The target is chorismate mutase from Streptomyces.

Target sequence: MYSTVRAVRGAIRSDANTREAIARATVDLVDGVLQKNDLRPEDIEALMFTMTSDLTADIPPLVLAEQGVLDVPCLCAAEPRWDGEMPRVIRVMAFVREGPDQPLEHVYLSGAAPTRPSLDPRPGHRP

Starting minibinder: HKNDPPVIFIIDDDDDEVIIDAKVVHEGDDVYIYVYILNRRTGDLKILKANLNTGDVEVEIRKN

Structure prediction before any mutation:
């Protein structure tokens, strides 16, 4: 049986589709996840980012690499376009290294909190 | 530190694909991420297995 690494989710809205706004949003999102959960950069195993398709000016993994503040493996993908999507959203899933057994709290910034449970359709709704 | 730059994976999904799950797993000396991508038009499940140490990627597709 594999042991899976715990994860915490976060989201933020970028003010604009610009390199500066995406960079600011990315740093604020990552800092927010760390601070809310009392995590240090060394506690993070990996980060997975998604972006709504209206954000094209930069990508969060390159922002983090350029700034050098968090040196972990990163993934980035575009979110599906759909009629109910919130504009200019960057989402993250942070995978947390083994540590103290405390609950992880998701972080939603700049109005990025979901307005309905699961706006992404769960096809077949199987785990 | 720049001696070991982070591995960066860019997943270029189309509008029909949605990430429904992801897991980080330690297997031997390597760390993998499994990304589960559902094609919402066909119901096919794409399983991306990426080695976070090497950057190698394997893809399996389970047809609906």
């Amino acid at each position: 049986m594999y042991s899976t690494v715990r994860a915490v989710r976060g989201a933020i809205r970028s003010d604009a589709n610009t390199r500066e706004a995406i960079a600011r949003a990315t740093v604020d999102l990552v800092d927010g996840v760390l601070q809310k959960n009392d995590l240090r950069p060394e506690d993070i195993e990996a980060l997975m980012f998604t972006m709504t398709s209206d954000l094209t000016a930069d990508i969060p993994p390159l922002v983090l690499a350029e700034q050098g503040v968090l040196d972990v493996p990163c993934l980035c993908a575009a979110e599906p376009r759909w009629d109910g999507e919130m504009p200019r959203v960057i989402r993250v899933m942070a995978f947390v290294r083994e540590g103290p057994d405390q609950p992880l709290e998701h972080v939603y910034l700049s109005g990025a909190a979901p307005t309905r449970p699961s706006l992404d359709p769960r096809p077949g709704h199987r785990p | 530190h720049k001696n070991d730059p982070p591995v960066i994976f860019i997943i270029d999904d189309d509008d029909d694909e949605v990430i429904i799950d992801a897991k980080v797993v330690h297997e031997g000396d390597d760390v993998y991420i499994y990304v589960y991508i559902l094609n919402r038009r066909t119901g096919d499940l794409k399983i991306l297995k990426a080695n976070l140490n090497t950057g190698d990627v394997e893809v399996e597709i389970r047809k609906n």

All structures and binding outcomes here are computer predictions, not measurements.

The first candidate is H26K, at a second-strand histidine that lies against the target's Glu45 and hydrogen-bonds to it. Carrying H26K, the binder is probably weaker than the starting design. No reliable bound arrangement emerges. Lysine could pair with glutamate in principle, so the histidine's shape may matter more than a positive charge.

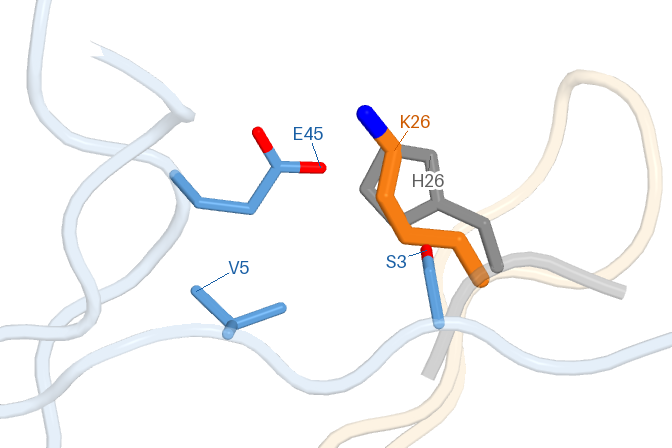
H26K near target Ser3, Val5 and Glu45, with the old side chain gray, the new one orange and target residues blue. Throughout, dashed lines are the polar contacts of just the one model drawn; only those that persist from model to model count as bonds in the text.

Next door, E27D shortens a glutamate that only grazes target Tyr2. With E27D, predicted binding comes out about equal to the start. Asp27 brushes target Met1, and binder His26 gains a backbone hydrogen bond with target Ser3, to no evident benefit. Glu27 stays.

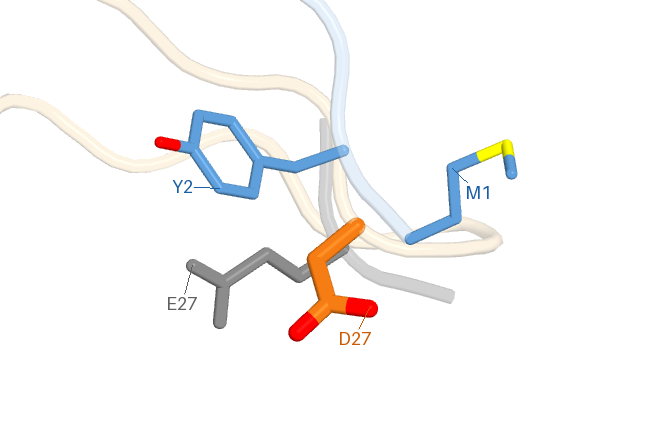
E27D beside target Met1 and Tyr2.

V24L enlarges a second-strand valine resting on target Val5 and Phe95. In this variant, the modelled association is stronger than at the start, making it the best design so far. Leu24 keeps both partners and reaches target Glu45, from which binder Val31 eases away, while binder Val35 meets target Met48. The longer hydrophobic side chain probably fills this space better.

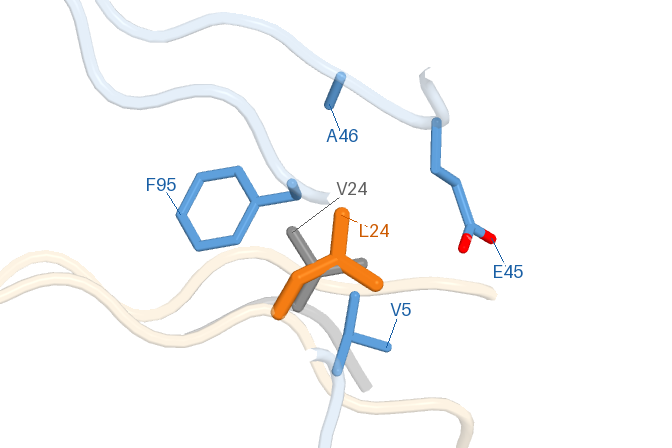
V24L among target Val5, Glu45, Ala46 and Phe95.

E17D trims a second-strand glutamate that skims target Pro80. Versus the best design so far, it is predicted to bind about equally well, and is not kept. Asp17 makes the same faint contact, suggesting that length matters little here.

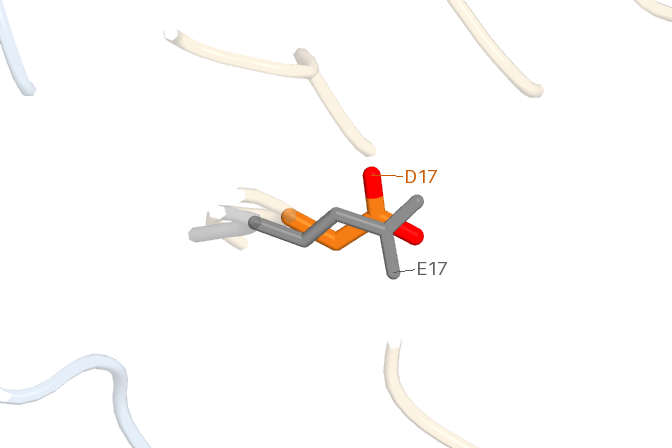
E17D, with no target residue near enough to draw.

L52Y puts an aromatic ring in place of a loop leucine that sits against target Pro73. The mutation is predicted to weaken binding. The binder docks differently, with Tyr52 against target Arg9 and Met93 and hydrogen-bonded to the arginine. These contacts apparently do not make up for leaving the original arrangement.

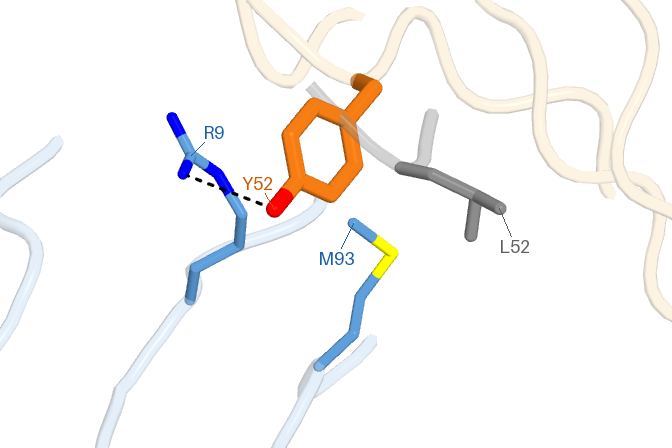
L52Y near target Arg9 and Met93, with the old binder superposed on the new pose.

I8M changes a first-strand isoleucine that leans on target Pro61. The expected effect is a looser hold. Met8 gives up that packing and only grazes target Cys74, perhaps because a flexible, unbranched chain is less well held in position.

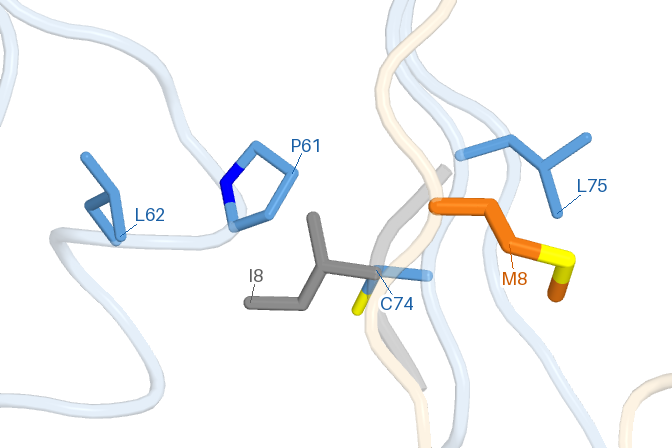
I8M with target Pro61, Leu62, Cys74 and Leu75.

A22Q replaces a second-strand alanine tucked against target Met48. Carrying it, the binder is probably far weaker than the best design so far. The candidate cannot be placed on the target with confidence. A long polar side chain is likely hard to accommodate in this close, hydrophobic spot.

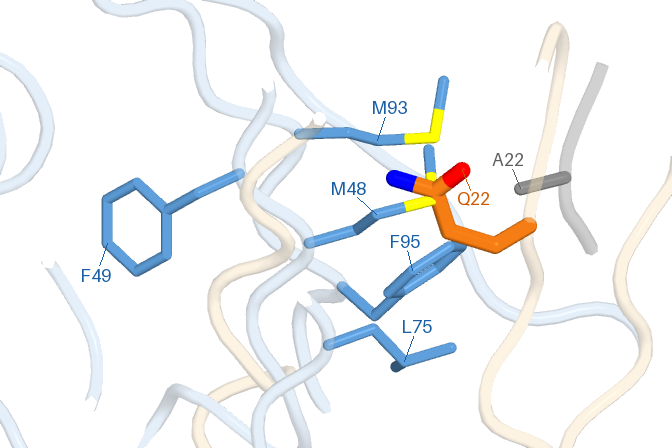
A22Q superposed on the earlier pose, near target Met48, Leu75, Met93 and Phe95.

On the third strand, V31Y alters a valine now only just in reach of target Glu45. With V31Y, computed binding comes out far weaker than for the best design so far. No dependable complex results. The valine's slight contact does not explain this, though there may simply be no room for a ring.

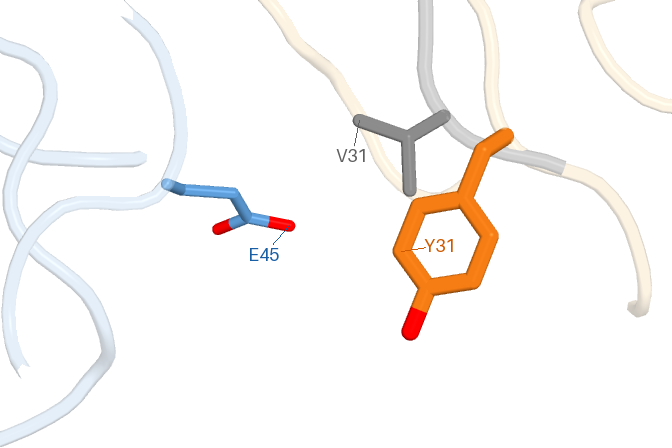
V31Y superposed on the earlier pose, beside target Glu45.

H26V puts a small hydrophobic residue in place of the histidine that packs against and hydrogen-bonds to target Glu45. In this variant, the predicted association is far weaker than in the best design so far. Its docking is uncertain. Valine's side chain cannot hydrogen-bond and lysine's lacks the flat ring, so histidine may be favored for offering both.

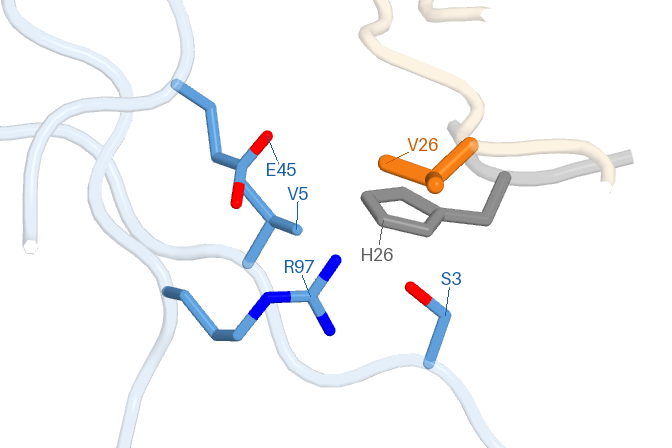
H26V with target Ser3, Val5, Glu45 and Arg97.

P6V replaces a loop proline, just ahead of the first strand, that rests on target Asp71. Versus the best design so far, it is expected to bind far worse. No well-defined binding mode is found. Proline's rigidity may help line up the following residues with the target's strand.

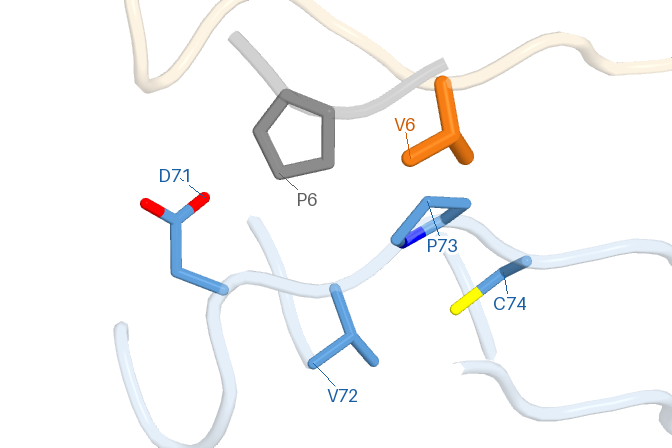
P6V superposed on the earlier pose, alongside target Asp71, Val72, Pro73 and Cys74.

I8L swaps the isoleucine on target Pro61 for its isomer. This greatly weakens predicted binding. Leu8 now lies on target Leu75 and makes a backbone hydrogen bond with target Cys76. Binder Pro5, Val7 and Phe9 meet target Val72, Pro61 and Ile59, respectively, and binder Arg40 loses its hydrogen bond to the backbone of target Arg81. The strand seems to have slipped register. Taken with I8M, this suggests that beta branching helps seat it.

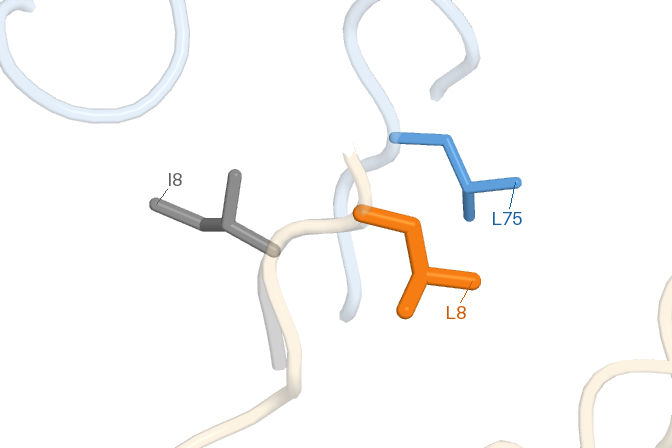
I8L by target Leu75, with the old binder superposed on the new pose.

I33V shortens a third-strand isoleucine lying against target Leu75 and Phe95. The modelled hold becomes tighter, and the mutation is carried forward with V24L. Val33 touches the same residues, so the contacts do not explain the gain; a smaller side chain may let the surfaces settle together.

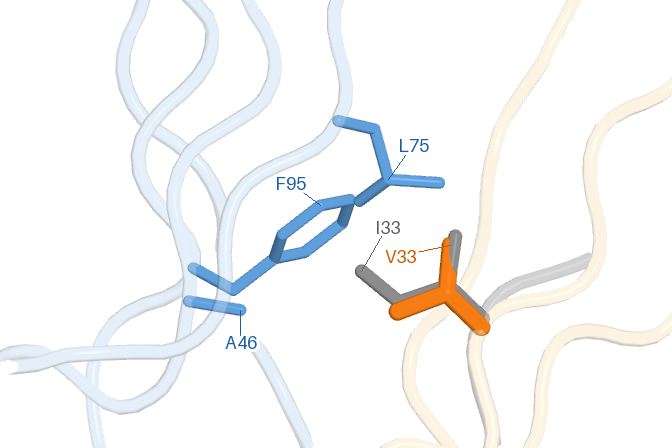
I33V facing target Ala46, Leu75 and Phe95.

On this background comes L52Y, again replacing the leucine on target Pro73. Carrying it, the binder is probably far weaker than the best design so far. The docking changes once more, with Tyr52 against target Arg9 and Met93 and a backbone-mediated hydrogen bond to the arginine. Both results suggest that tyrosine fits poorly where leucine sits.

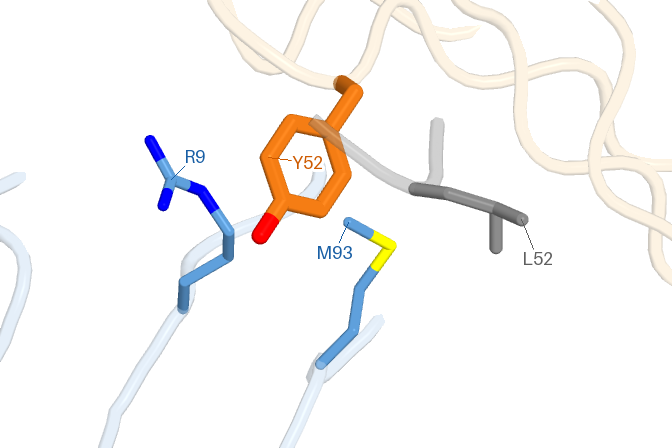
L52Y near target Arg9 and Met93, with the preceding binder overlaid on the new pose.

D13L replaces a loop aspartate that lightly brushes target Ala77 and Ala78. With D13L, predicted binding comes out stronger than for the best design so far, and the mutation is kept. Leu13 settles against target Ala77, whose methyl group presumably suits a hydrophobic neighbor better than a carboxylate.

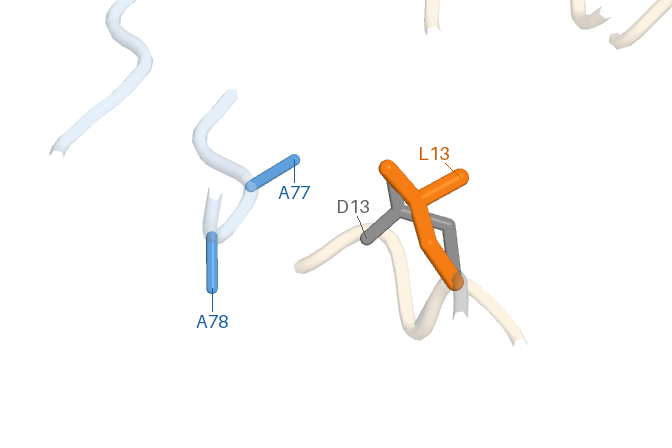
D13L beside target Ala77 and Ala78.

K23F changes a second-strand lysine in marginal contact with target Phe95. In this variant, the computed association is about as strong as in the best design so far. Phe23 remains just as marginal, probably because its side chain points away from the face used by binder Ala22 and Leu24. Lys23 stays.

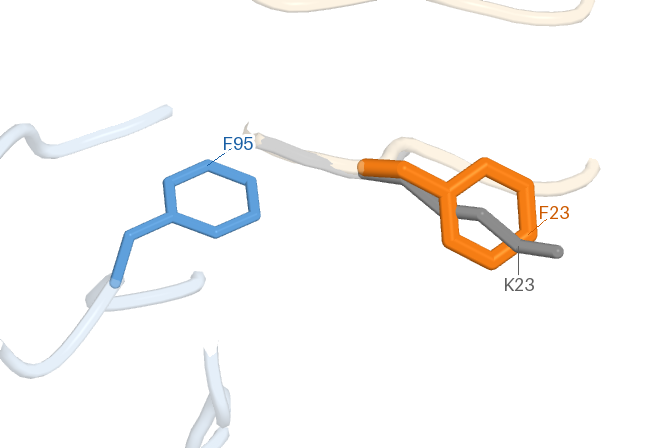
K23F near target Phe95.

A22I adds hydrophobic bulk to the alanine against target Met48. Versus the best design so far, it is predicted to bind worse. Ile22 contacts target Met48 and Phe95, and binder Ile11 also reaches that methionine. However, binder Pro6, Leu13 and Val35 lose their packing with target Asp71, Ala77 and Met48, respectively. Since glutamine also fares poorly, size is the likely problem.

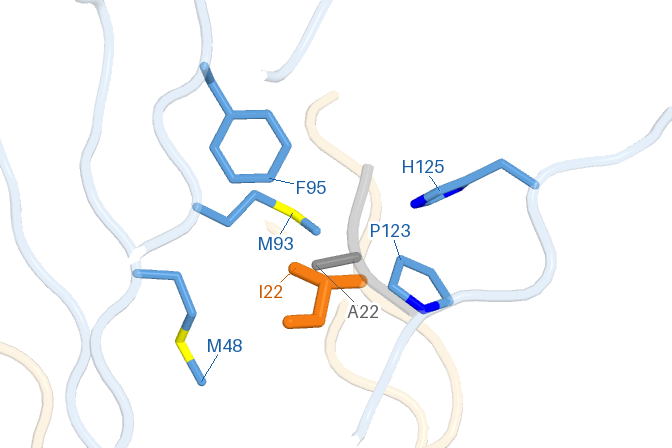
A22I with target residues including Met48, Met93 and Phe95.

V7P replaces a loop valine whose backbone hydrogen-bonds to that of target Cys74. The mutation strengthens modelled binding and is carried forward. Pro7 keeps the hydrogen bond, as proline can through its carbonyl, and both it and binder Pro6 now press against target Pro73. The consecutive prolines may stiffen the loop in a suitable shape.

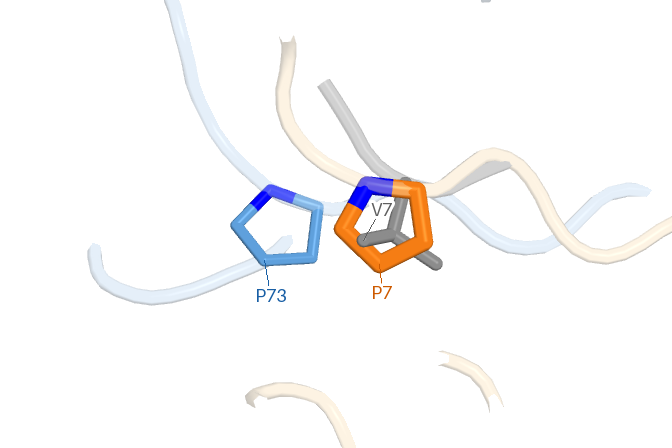
V7P beside target Pro73.

D15V changes a loop aspartate that skims target Pro80. The expected hold is neither appreciably tighter nor looser, so Asp15 stays. Val15 also only skims the proline, while binder Val18 loses its packing there. This edge of the interface appears tolerant.

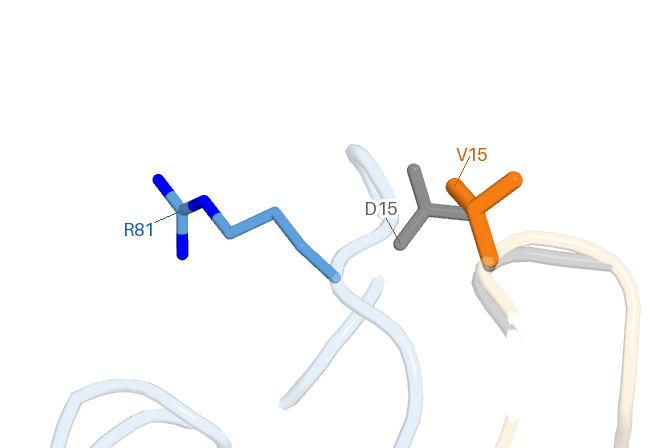
D15V near target Arg81.

The best design overall combines V7P, D13L, V24L and I33V, has a confidently modelled interface, and is predicted to bind far better than the start.

Final sequence: HKNDPPPIFIIDLDDDEVIIDAKLVHEGDDVYVYVYILNRRTGDLKILKANLNTGDVEVEIRKN

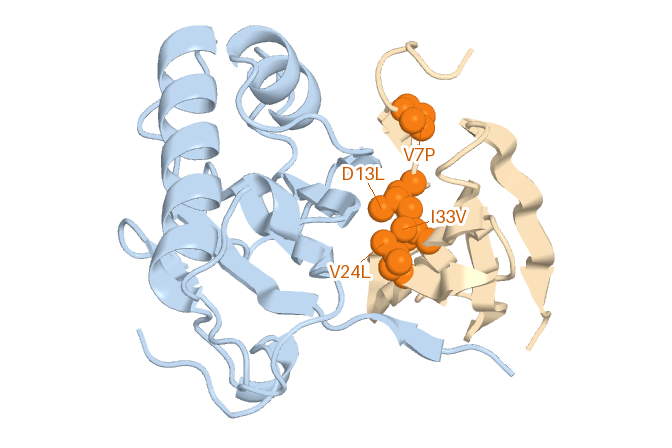
The final complex, with the target pale blue, the binder pale orange and side chains that differ from the start as orange spheres.

The predictions favor a binder that pairs its backbone with the target's strand at Cys74 and Cys76, here through binder Pro7, Phe9 and Ile11. They favor rigid prolines at binder positions 6 and 7 against target Asp71 to Pro73, and beta-branched isoleucine at 8 against target Pro61. Hydrophobic side chains do best when sized to their sites: leucine at 13 on target Ala77, small alanine at 22 on target Met48, leucine at 24 and valine at 33 around target Phe95, and leucine at 52 on target Pro73. Histidine at 26 is the preferred partner for target Glu45.

The changes to avoid, by these predictions, are added bulk at binder position 22, tyrosine at 31 or 52, and replacement of Pro6, Ile8 or His26, even by a residue as similar as leucine is to isoleucine. The mutations tried at peripheral binder positions 15, 17, 23 and 27 make little predicted difference.